The binder covers a broad surface of a bacterial nucleotidyltransferase domain-containing protein, where strands carrying hydrophobic and acidic side chains lie between flanking helices. The structures and binding outcomes described here all come from computation, and none has been measured.

Target sequence: MNIDELKKRLQPVFKKHNIEKVILFGSFARGEASRRSDIDLILVQNTKLRFLDRYDDVLPSFSRALPEWDVDLLIYTPAELKKISNRHFIRQALKEGKVLYESQ

Starting binder sequence: MSAEELARRVGRLAAEAIRAAVRDDEDALRRAAKELARAYRELRSMDDVDPRIELYADYFFNVLRIEGLRRRLKEHPRAQRWLRRLAERLQ

Folding the sequences together gives this model.
């Protein structure tokens, strides 16, 4: 699995679920992934769903798009991400991650 | 304690908290959440921690502070299973 293939598989998921930004981080973003590595994603979802409802919303689609991979999803709304964006570790993850998708 | 050992502890404590919430054990939930907050604060005080470790620890710190967590986890069994697996993978 390379990043371009990952983007292609996930495009329908991002559009279906009002995902406005996706950041790949962790070992896949650093080019250090093995076949046993998890895919680490930050999802920015434009939604009024409460925290756990967001997972029920997106998880079936991720399972269908990437059935052979364990995907670790951290789901934020734009407002939630803005609240934490000035924390050092968040800034580093956002700088060092690879943007897989950003809506216009 | 190393950042990696703290991260594993955060994962164990998150999984314990989710299990406690599912079985309506409020005291176990409070204890695990308190211990997780302590481990997270220690992680935040360390230099050169892998941002992945800090990000997941921060995420679980905030998850366990959700109002009505016990009720919400019971209402969302798919999300509950996924969060538990996520916590276990932090180990």
């Amino acid at each position: 699995m390379n990043i371009d293939e990952l983007k292609k598989r996930l495009q329908p998921v991002f559009k279906k679920h009002n995902i406005e930004k996706v950041i790949l981080f962790g070992s896949f973003a650093r080019g250090e992934a093995s076949r046993r590595s998890d895919i680490d994603l930050i999802l920015v979802q434009n939604t009024k769903l409460r925290f756990l409802d967001r997972y029920d919303d997106v998880l079936p689609s991720f399972s269908r798009a990437l059935p052979e991979w364990d995907v670790d999803l951290l789901i934020y709304t734009p407002a939630e991400l803005k609240k934490i964006s000035n924390r050092h570790f968040i800034r580093q993850a956002l700088k060092e991650g690879k943007v897989l998708y950003e809506s216009q | 304690m190393s950042a990696e050992e703290l991260a594993r502890r955060v994962g164990r404590l998150a999984a314990e908290a989710i299990r406690a919430a599912v079985r309506d054990d409020e005291d176990a939930l409070r204890r695990a959440a308190k211990e997780l907050a302590r481990a997270y604060r220690e992680l935040r005080s360390m230099d050169d921690v892998d941002p992945r470790i800090e990000l997941y620890a921060d995420y679980f710190f905030n998850v366990l502070r959700i109002e009505g967590l016990r009720r919400r986890l019971k209402e969302h069994p798919r999300a509950q299973r996924w969060l538990r697996r996520l916590a276990e993978r932090l180990q």

The binder meets this surface mainly through its third and fifth helices, helped by the fourth. Each candidate is made from, and compared with, the best design so far, called the parent.

## Candidate 1: position 79

Binder alanine 79 changes to glycine. Of the two designs, the parent is predicted to be by far the better binder. Ala79, in the fifth helix, rests against target Leu52 and makes a backbone hydrogen bond to target Asp56. The variant has no reliable modelled placement on the target. Glycine removes the methyl group and makes the backbone more flexible, which may loosen this helix.

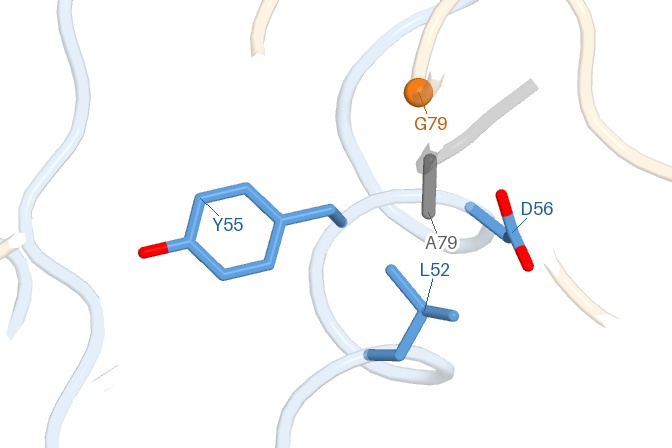
Binder alanine 79 to glycine near target Leu52, Tyr55 and Asp56, with the old side chain in gray, the new in orange and target residues in blue. Only one of the repeated predictions is pictured each time, with dashes for its possible hydrogen bonds; the discussion ignores those that don't recur across predictions.

## Candidate 2: positions 55 and 89

Carrying leucine 55 to phenylalanine and arginine 89 to leucine, the binder is predicted to interact much more weakly than the parent. Binder Leu55, in the third helix, sits among target Phe25, Ile42, Leu74 and Phe89. Binder Arg89, in the fifth, forms salt bridges with target Asp38 and Asp72. No convincing complex emerges. The ring may crowd its site, and leucine cannot pair with acids, so either mutation could be responsible.

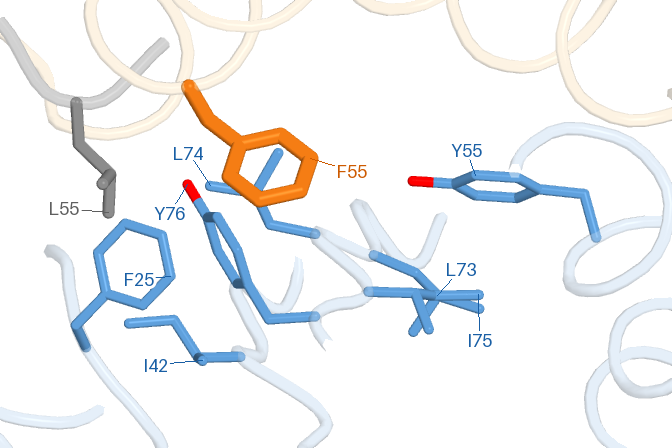
Binder leucine 55 to phenylalanine, laid onto the parent's pose, near target Phe25, Ile42 and Leu74.

## Candidate 3: positions 40 and 59

Together, tyrosine 40 to phenylalanine and tyrosine 59 to leucine are strongly unfavorable for predicted binding. Binder Tyr40, in the second helix, only grazes target Arg87 and Phe89. Binder Tyr59, in the third, lies against target Phe51, Leu74 and Tyr76 and hydrogen bonds to target Tyr55. The variant's position on the target is uncertain. Leucine may be too short to span this patch, although the mutations are not tested separately.

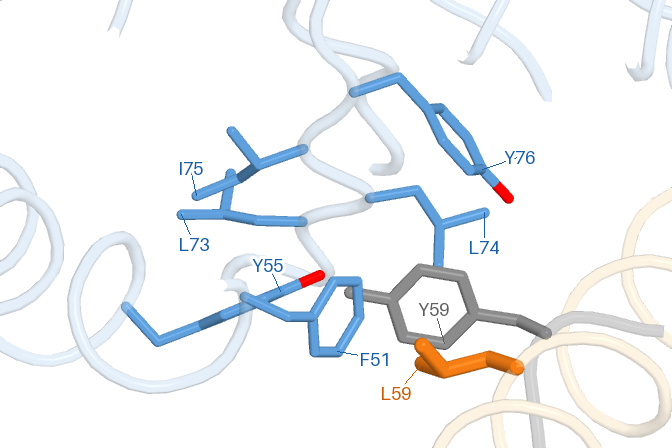
Binder tyrosine 59 to leucine near target Phe51, Tyr55, Leu74 and Tyr76.

## Candidate 4: positions 59 and 62

Between the parent and a variant with tyrosine 59 to lysine and asparagine 62 to glutamine, neither is clearly the better predicted binder. Binder Lys59 keeps the packing against target Phe51, Leu74 and Tyr76, and trades the hydrogen bond to target Tyr55 for one to the backbone of Ile75. Its long aliphatic stem apparently stands in for the ring. Binder residue 62 stays marginal, brushing target Tyr76 instead of Arg87. The parent is kept.

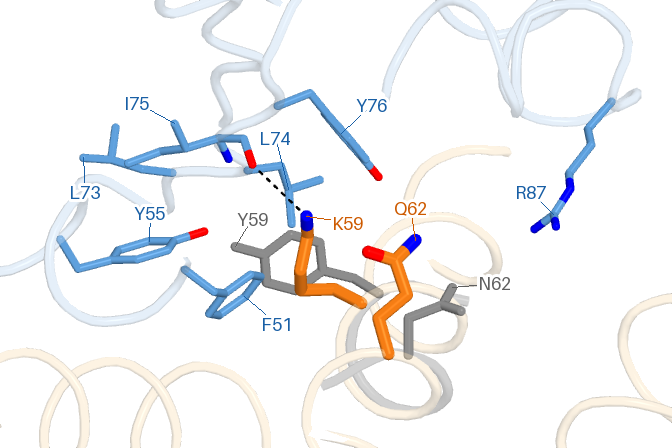
Binder tyrosine 59 to lysine and asparagine 62 to glutamine near target Phe51, Ile75, Tyr76 and Arg87.

## Candidate 5: positions 52 and 59

With arginine 52 to phenylalanine and tyrosine 59 to arginine, the modelled interaction is far weaker than the parent's. Binder Arg52, in the third helix, touches target Phe25 and pairs with Asp40 and Asp72. No dependable binding position is found. Phenylalanine cannot make those salt bridges, a plausible cause, though arginine may also fit the hydrophobic patch around binder position 59 less well than lysine.

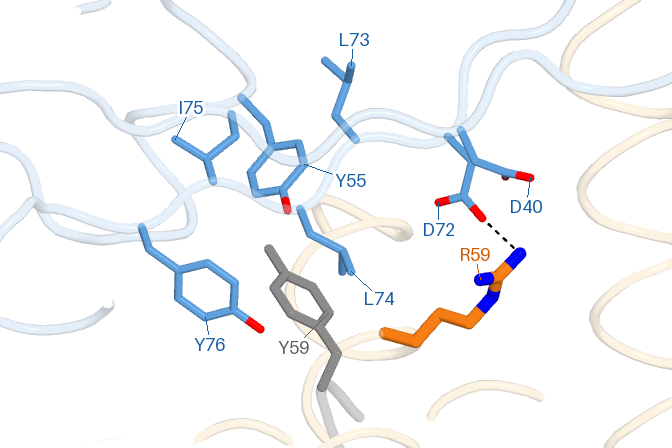
Binder tyrosine 59 to arginine near target Tyr55, Leu74 and Tyr76.

## Candidate 6: position 79

Alanine 79 to proline is highly unfavorable for computed binding. The model again cannot place the binder with confidence. Proline restricts the backbone and lacks the amide hydrogen that binder Ala79 could donate to target Asp56. Taken with glycine, this suggests that the site needs alanine's combination of small size and ordinary helical backbone.

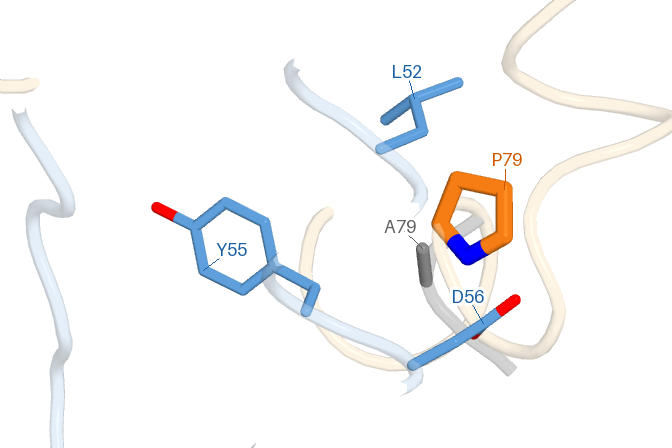
Binder alanine 79 to proline, laid onto the parent's pose, near target Leu52, Tyr55 and Asp56.

## Candidate 7: position 50

When aspartate 50 changes to glutamate, neither variant nor parent has a clear predicted advantage. Binder Asp50, in the loop before the third helix, has no consistent contact with the target. The longer glutamate just reaches target Arg30, probably too loosely for the opposite charges to matter. The mutation is not retained.

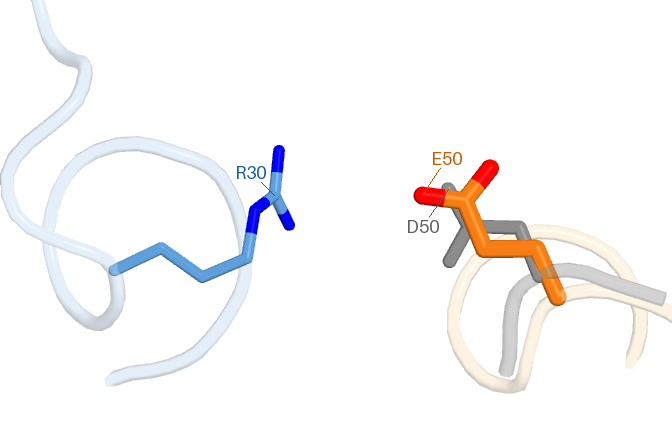
Binder aspartate 50 to glutamate near target Arg30.

## Candidate 8: position 59

Carrying tyrosine 59 to phenylalanine, the binder forms a stronger predicted interaction than the parent. The ring stays against target Phe51 and Leu74, while the hydrogen bond to target Tyr55 gives way to packing, and the Tyr76 contact drops away. The hydroxyl appears dispensable, perhaps because burying it in this hydrophobic patch costs more than its bond returns. Elsewhere, binder Arg44 comes close to the like-charged target Arg87. This candidate becomes the parent.

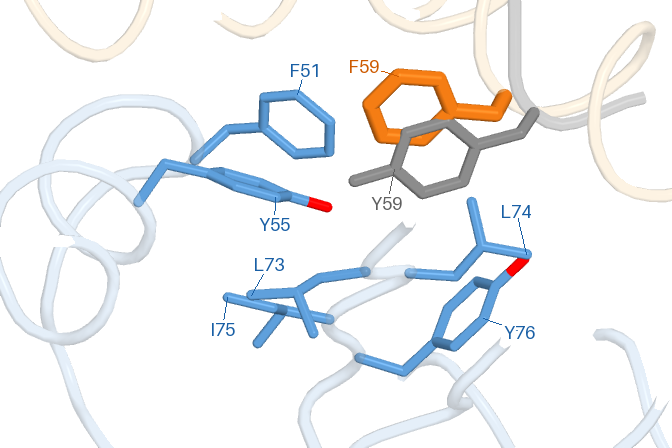
Binder tyrosine 59 to phenylalanine near target Phe51, Tyr55, Leu74 and Tyr76.

## Candidate 9: positions 54 and 55

Glutamate 54 to leucine and leucine 55 to isoleucine are jointly favorable for predicted binding. Binder residue 54, in the third helix, touches target Phe89 before and after, but leucine offers that ring a nonpolar partner. Binder Ile55 keeps target Phe25 and Phe89 and exchanges Leu74 and Ile90 for Ala93. Either the lost charge or the altered branching could help, and both mutations are carried forward.

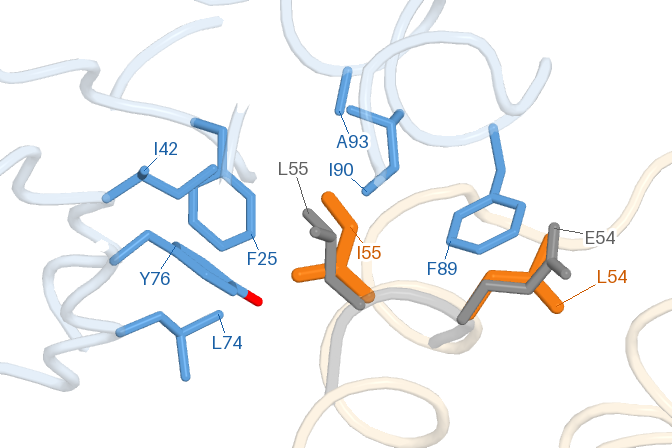
Binder glutamate 54 to leucine and leucine 55 to isoleucine near target Phe25, Phe89 and Ala93.

## Candidate 10: position 51

The proline 51 to glutamine variant and the parent are expected to bind about equally well. At the start of the binder's third helix, Pro51 touches target Gln92 and Ala93, whereas glutamine keeps only Ala93. The Gln92 contact seems to contribute little. Proline stays.

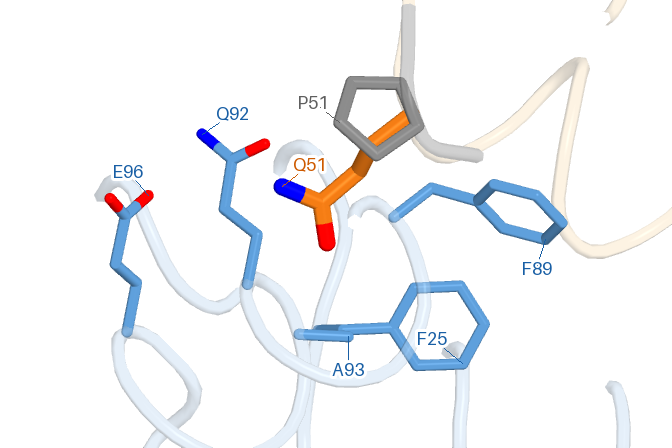
Binder proline 51 to glutamine near target Gln92, Ala93 and Glu96.

## Candidate 11: position 73

With leucine 73 to isoleucine, the computed interaction roughly matches the parent's. Both side chains reach from the binder's fourth helix to target Leu52. They are alike in size and hydrophobicity, and this contact seems indifferent to their branching. The parent is unchanged.

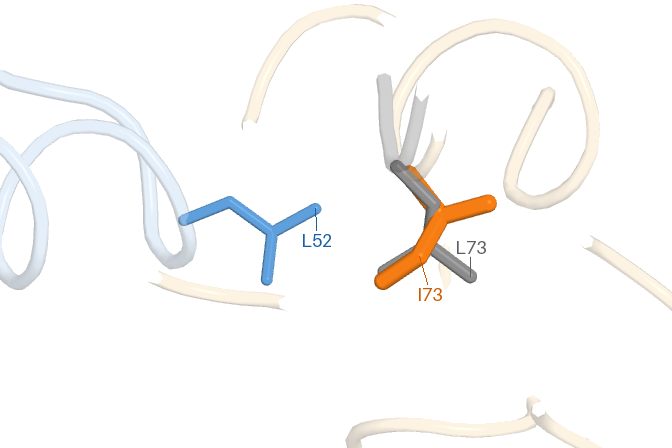
Binder leucine 73 to isoleucine beside target Leu52.

## Candidate 12: position 82

Tryptophan 82 to methionine is favorable for modelled binding. From the binder's fifth helix, methionine reaches the same target residues as tryptophan: Tyr55, Leu59, Asp72 and Leu73. Its slim, flexible chain may let the neighboring residues settle more closely. Binder Tyr56 gains a hydrogen bond to target Asp72 as binder Arg52 loses its salt bridge there, and binder Tyr40 and Leu69 now meet target Phe89 and Leu52, respectively. Met82 joins the parent.

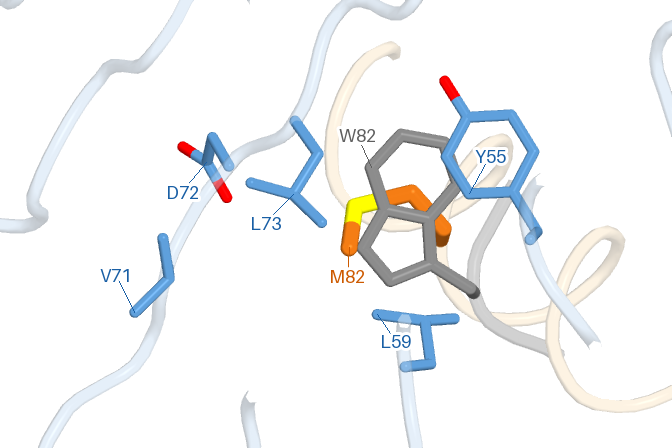
Binder tryptophan 82 to methionine near target Tyr55, Leu59, Asp72 and Leu73.

## Candidate 13: positions 78 and 83

Set against a variant with arginine 78 to isoleucine and leucine 83 to tyrosine, the parent is much the better predicted binder. Both positions lie in the fifth helix. Binder Arg78 pairs with target Asp56 and touches Leu59 and Pro60, while isoleucine retains only Leu59. Binder residue 83 extends its reach from target Phe51 to Leu52 and Tyr55, yet binder Tyr56 loses its bond to target Asp72, and binder Leu86 leaves target Leu74. The larger ring may wedge the helix out of place, though the change at 78 could also contribute.

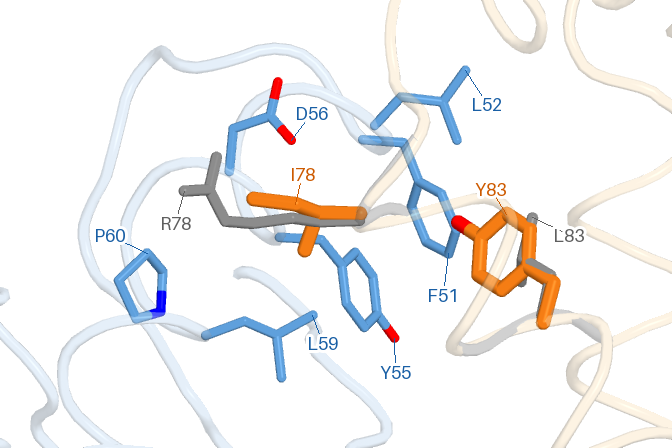
Binder arginine 78 to isoleucine and leucine 83 to tyrosine near target Phe51, Leu52, Tyr55, Asp56 and Leu59.

## Candidate 14: positions 44 and 52

Carrying arginine 44 to serine and arginine 52 to lysine, the binder is predicted to interact more strongly than the parent. In the second helix, binder Ser44 still touches target Phe89 but no longer puts a positive charge beside target Arg87. Binder Lys52 preserves the packing on target Phe25 and the salt bridge to Asp40. Nearby, binder Ile55 gains target Leu94. Relief of repulsion is a reasonable explanation, although neither mutation is isolated. Both are kept.

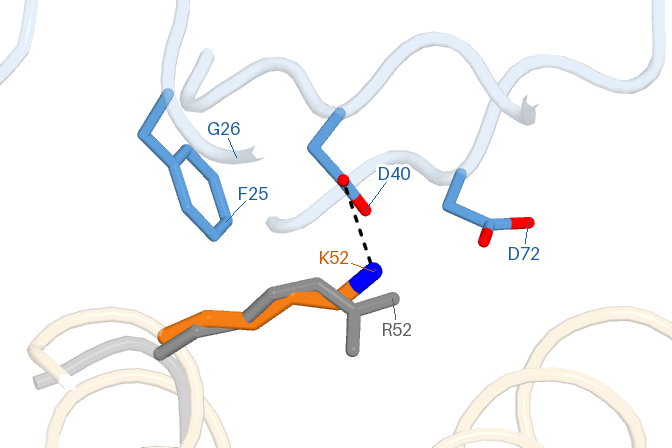
Binder arginine 52 to lysine near target Phe25, Asp40 and Asp72.

## Candidate 15: positions 55 and 82

The combination of isoleucine 55 to tyrosine and methionine 82 to tyrosine is very unfavorable for predicted binding. Binder Ile55 now nestles among target Phe25, Ile42, Ala93 and Leu94, and tyrosine swaps Ile42 and Leu94 for Leu74 and Phe89. Binder Tyr82 hydrogen bonds to the backbone of target Leu73 but stops packing against it and Asp72. Either ring may fit its site poorly.

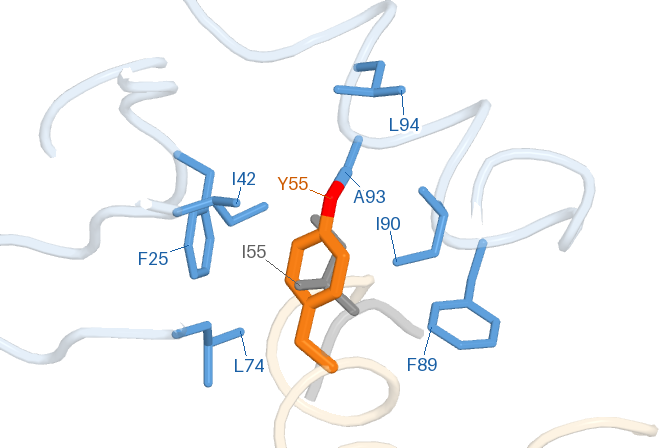
Binder isoleucine 55 to tyrosine near target Phe25, Ile42, Leu74, Phe89 and Leu94.

## Candidate 16: positions 55 and 82

Of the parent and a variant with isoleucine 55 to leucine and methionine 82 to leucine, the parent is predicted to bind far better. Binder Leu55 exchanges target Leu94 for Ile90, and binder Leu82 keeps target Tyr55 and Leu59 but loses Asp72 and Leu73. Since leucine served at 55 in earlier parents, suspicion falls more on 82, where tryptophan and methionine both pack against the strand and tyrosine and leucine do not. That remains an inference from paired mutations.

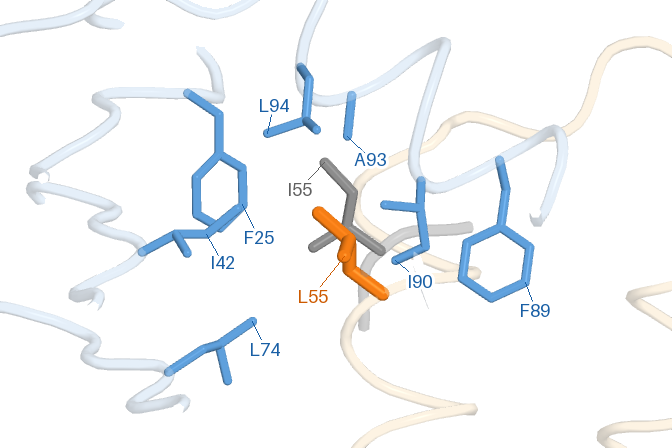
Binder isoleucine 55 to leucine near target Phe25, Ile42, Ile90, Ala93 and Leu94.

## Candidate 17: positions 72 and 78

With arginine 72 to glutamine and arginine 78 to alanine, the predicted interaction is about as strong as the parent's. In the fourth helix, binder Gln72 gives up a salt bridge to target Asp53, removes the like charge beside target Arg50, and hydrogen bonds to the backbone of target Phe51 and Leu52. Binder Ala78 loses the salt bridge to target Asp56 and most of its packing, while binder Glu75 picks up target Arg50. Gains and losses may cancel, and neither mutation is kept.

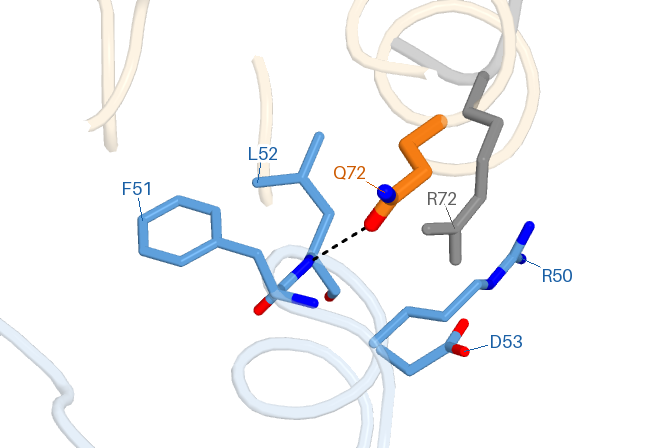
Binder arginine 72 to glutamine near target Arg50, Phe51, Leu52 and Asp53.

## The resulting design

The best design is candidate 14, which differs from the start by Ser44, Lys52, Leu54, Ile55, Phe59 and Met82. It is predicted to bind far better than the starting binder, with a confidently modelled interface.

Final binder sequence: MSAEELARRVGRLAAEAIRAAVRDDEDALRRAAKELARAYRELSSMDDVDPKILIYADFFFNVLRIEGLRRRLKEHPRAQRMLRRLAERLQ

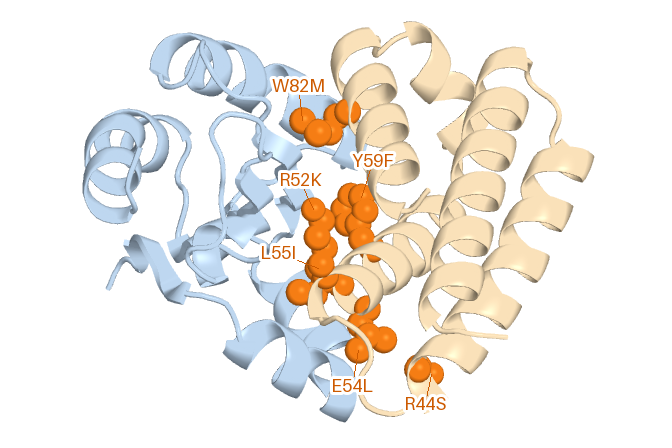
The final complex, with the target in pale blue, the binder in pale orange and side chains that differ from the start as orange spheres.

## What this target wants

The predictions favor closely fitted hydrophobic side chains across the binder's third and fifth helices. Phe59 covers target Phe51, Leu74 and Tyr76, and Met82 reaches from target Tyr55 and Leu59 to Asp72 and Leu73. Each has support from a single mutation. Binder Leu54 against target Phe89, and Ile55 among target Phe25, Ile42, Ala93 and Leu94, are supported as a pair. Binder position 79 favors alanine beside target Leu52.

Around this core, the favored design answers the target's acids with basic or hydrogen-bonding groups. Binder Lys52 pairs with target Asp40, binder Tyr56 bonds to Asp40 and Asp72, and binder Arg85 and Arg89 face the cluster of Asp38, Asp70 and Asp72. A small neutral residue at binder position 44 appears to suit the neighborhood of target Arg87. Binder positions 50, 51 and 73 tolerate the substitutions tried, and Arg78 can be given up, at least alongside Gln72.

The predictions argue most directly against glycine or proline at binder position 79. On the evidence of paired mutations only, they also discourage aromatic rings at 55, tyrosine at 83, leucine or tyrosine at 82, leucine or arginine at 59, and hydrophobic replacements for the positive charges at 52 and 89.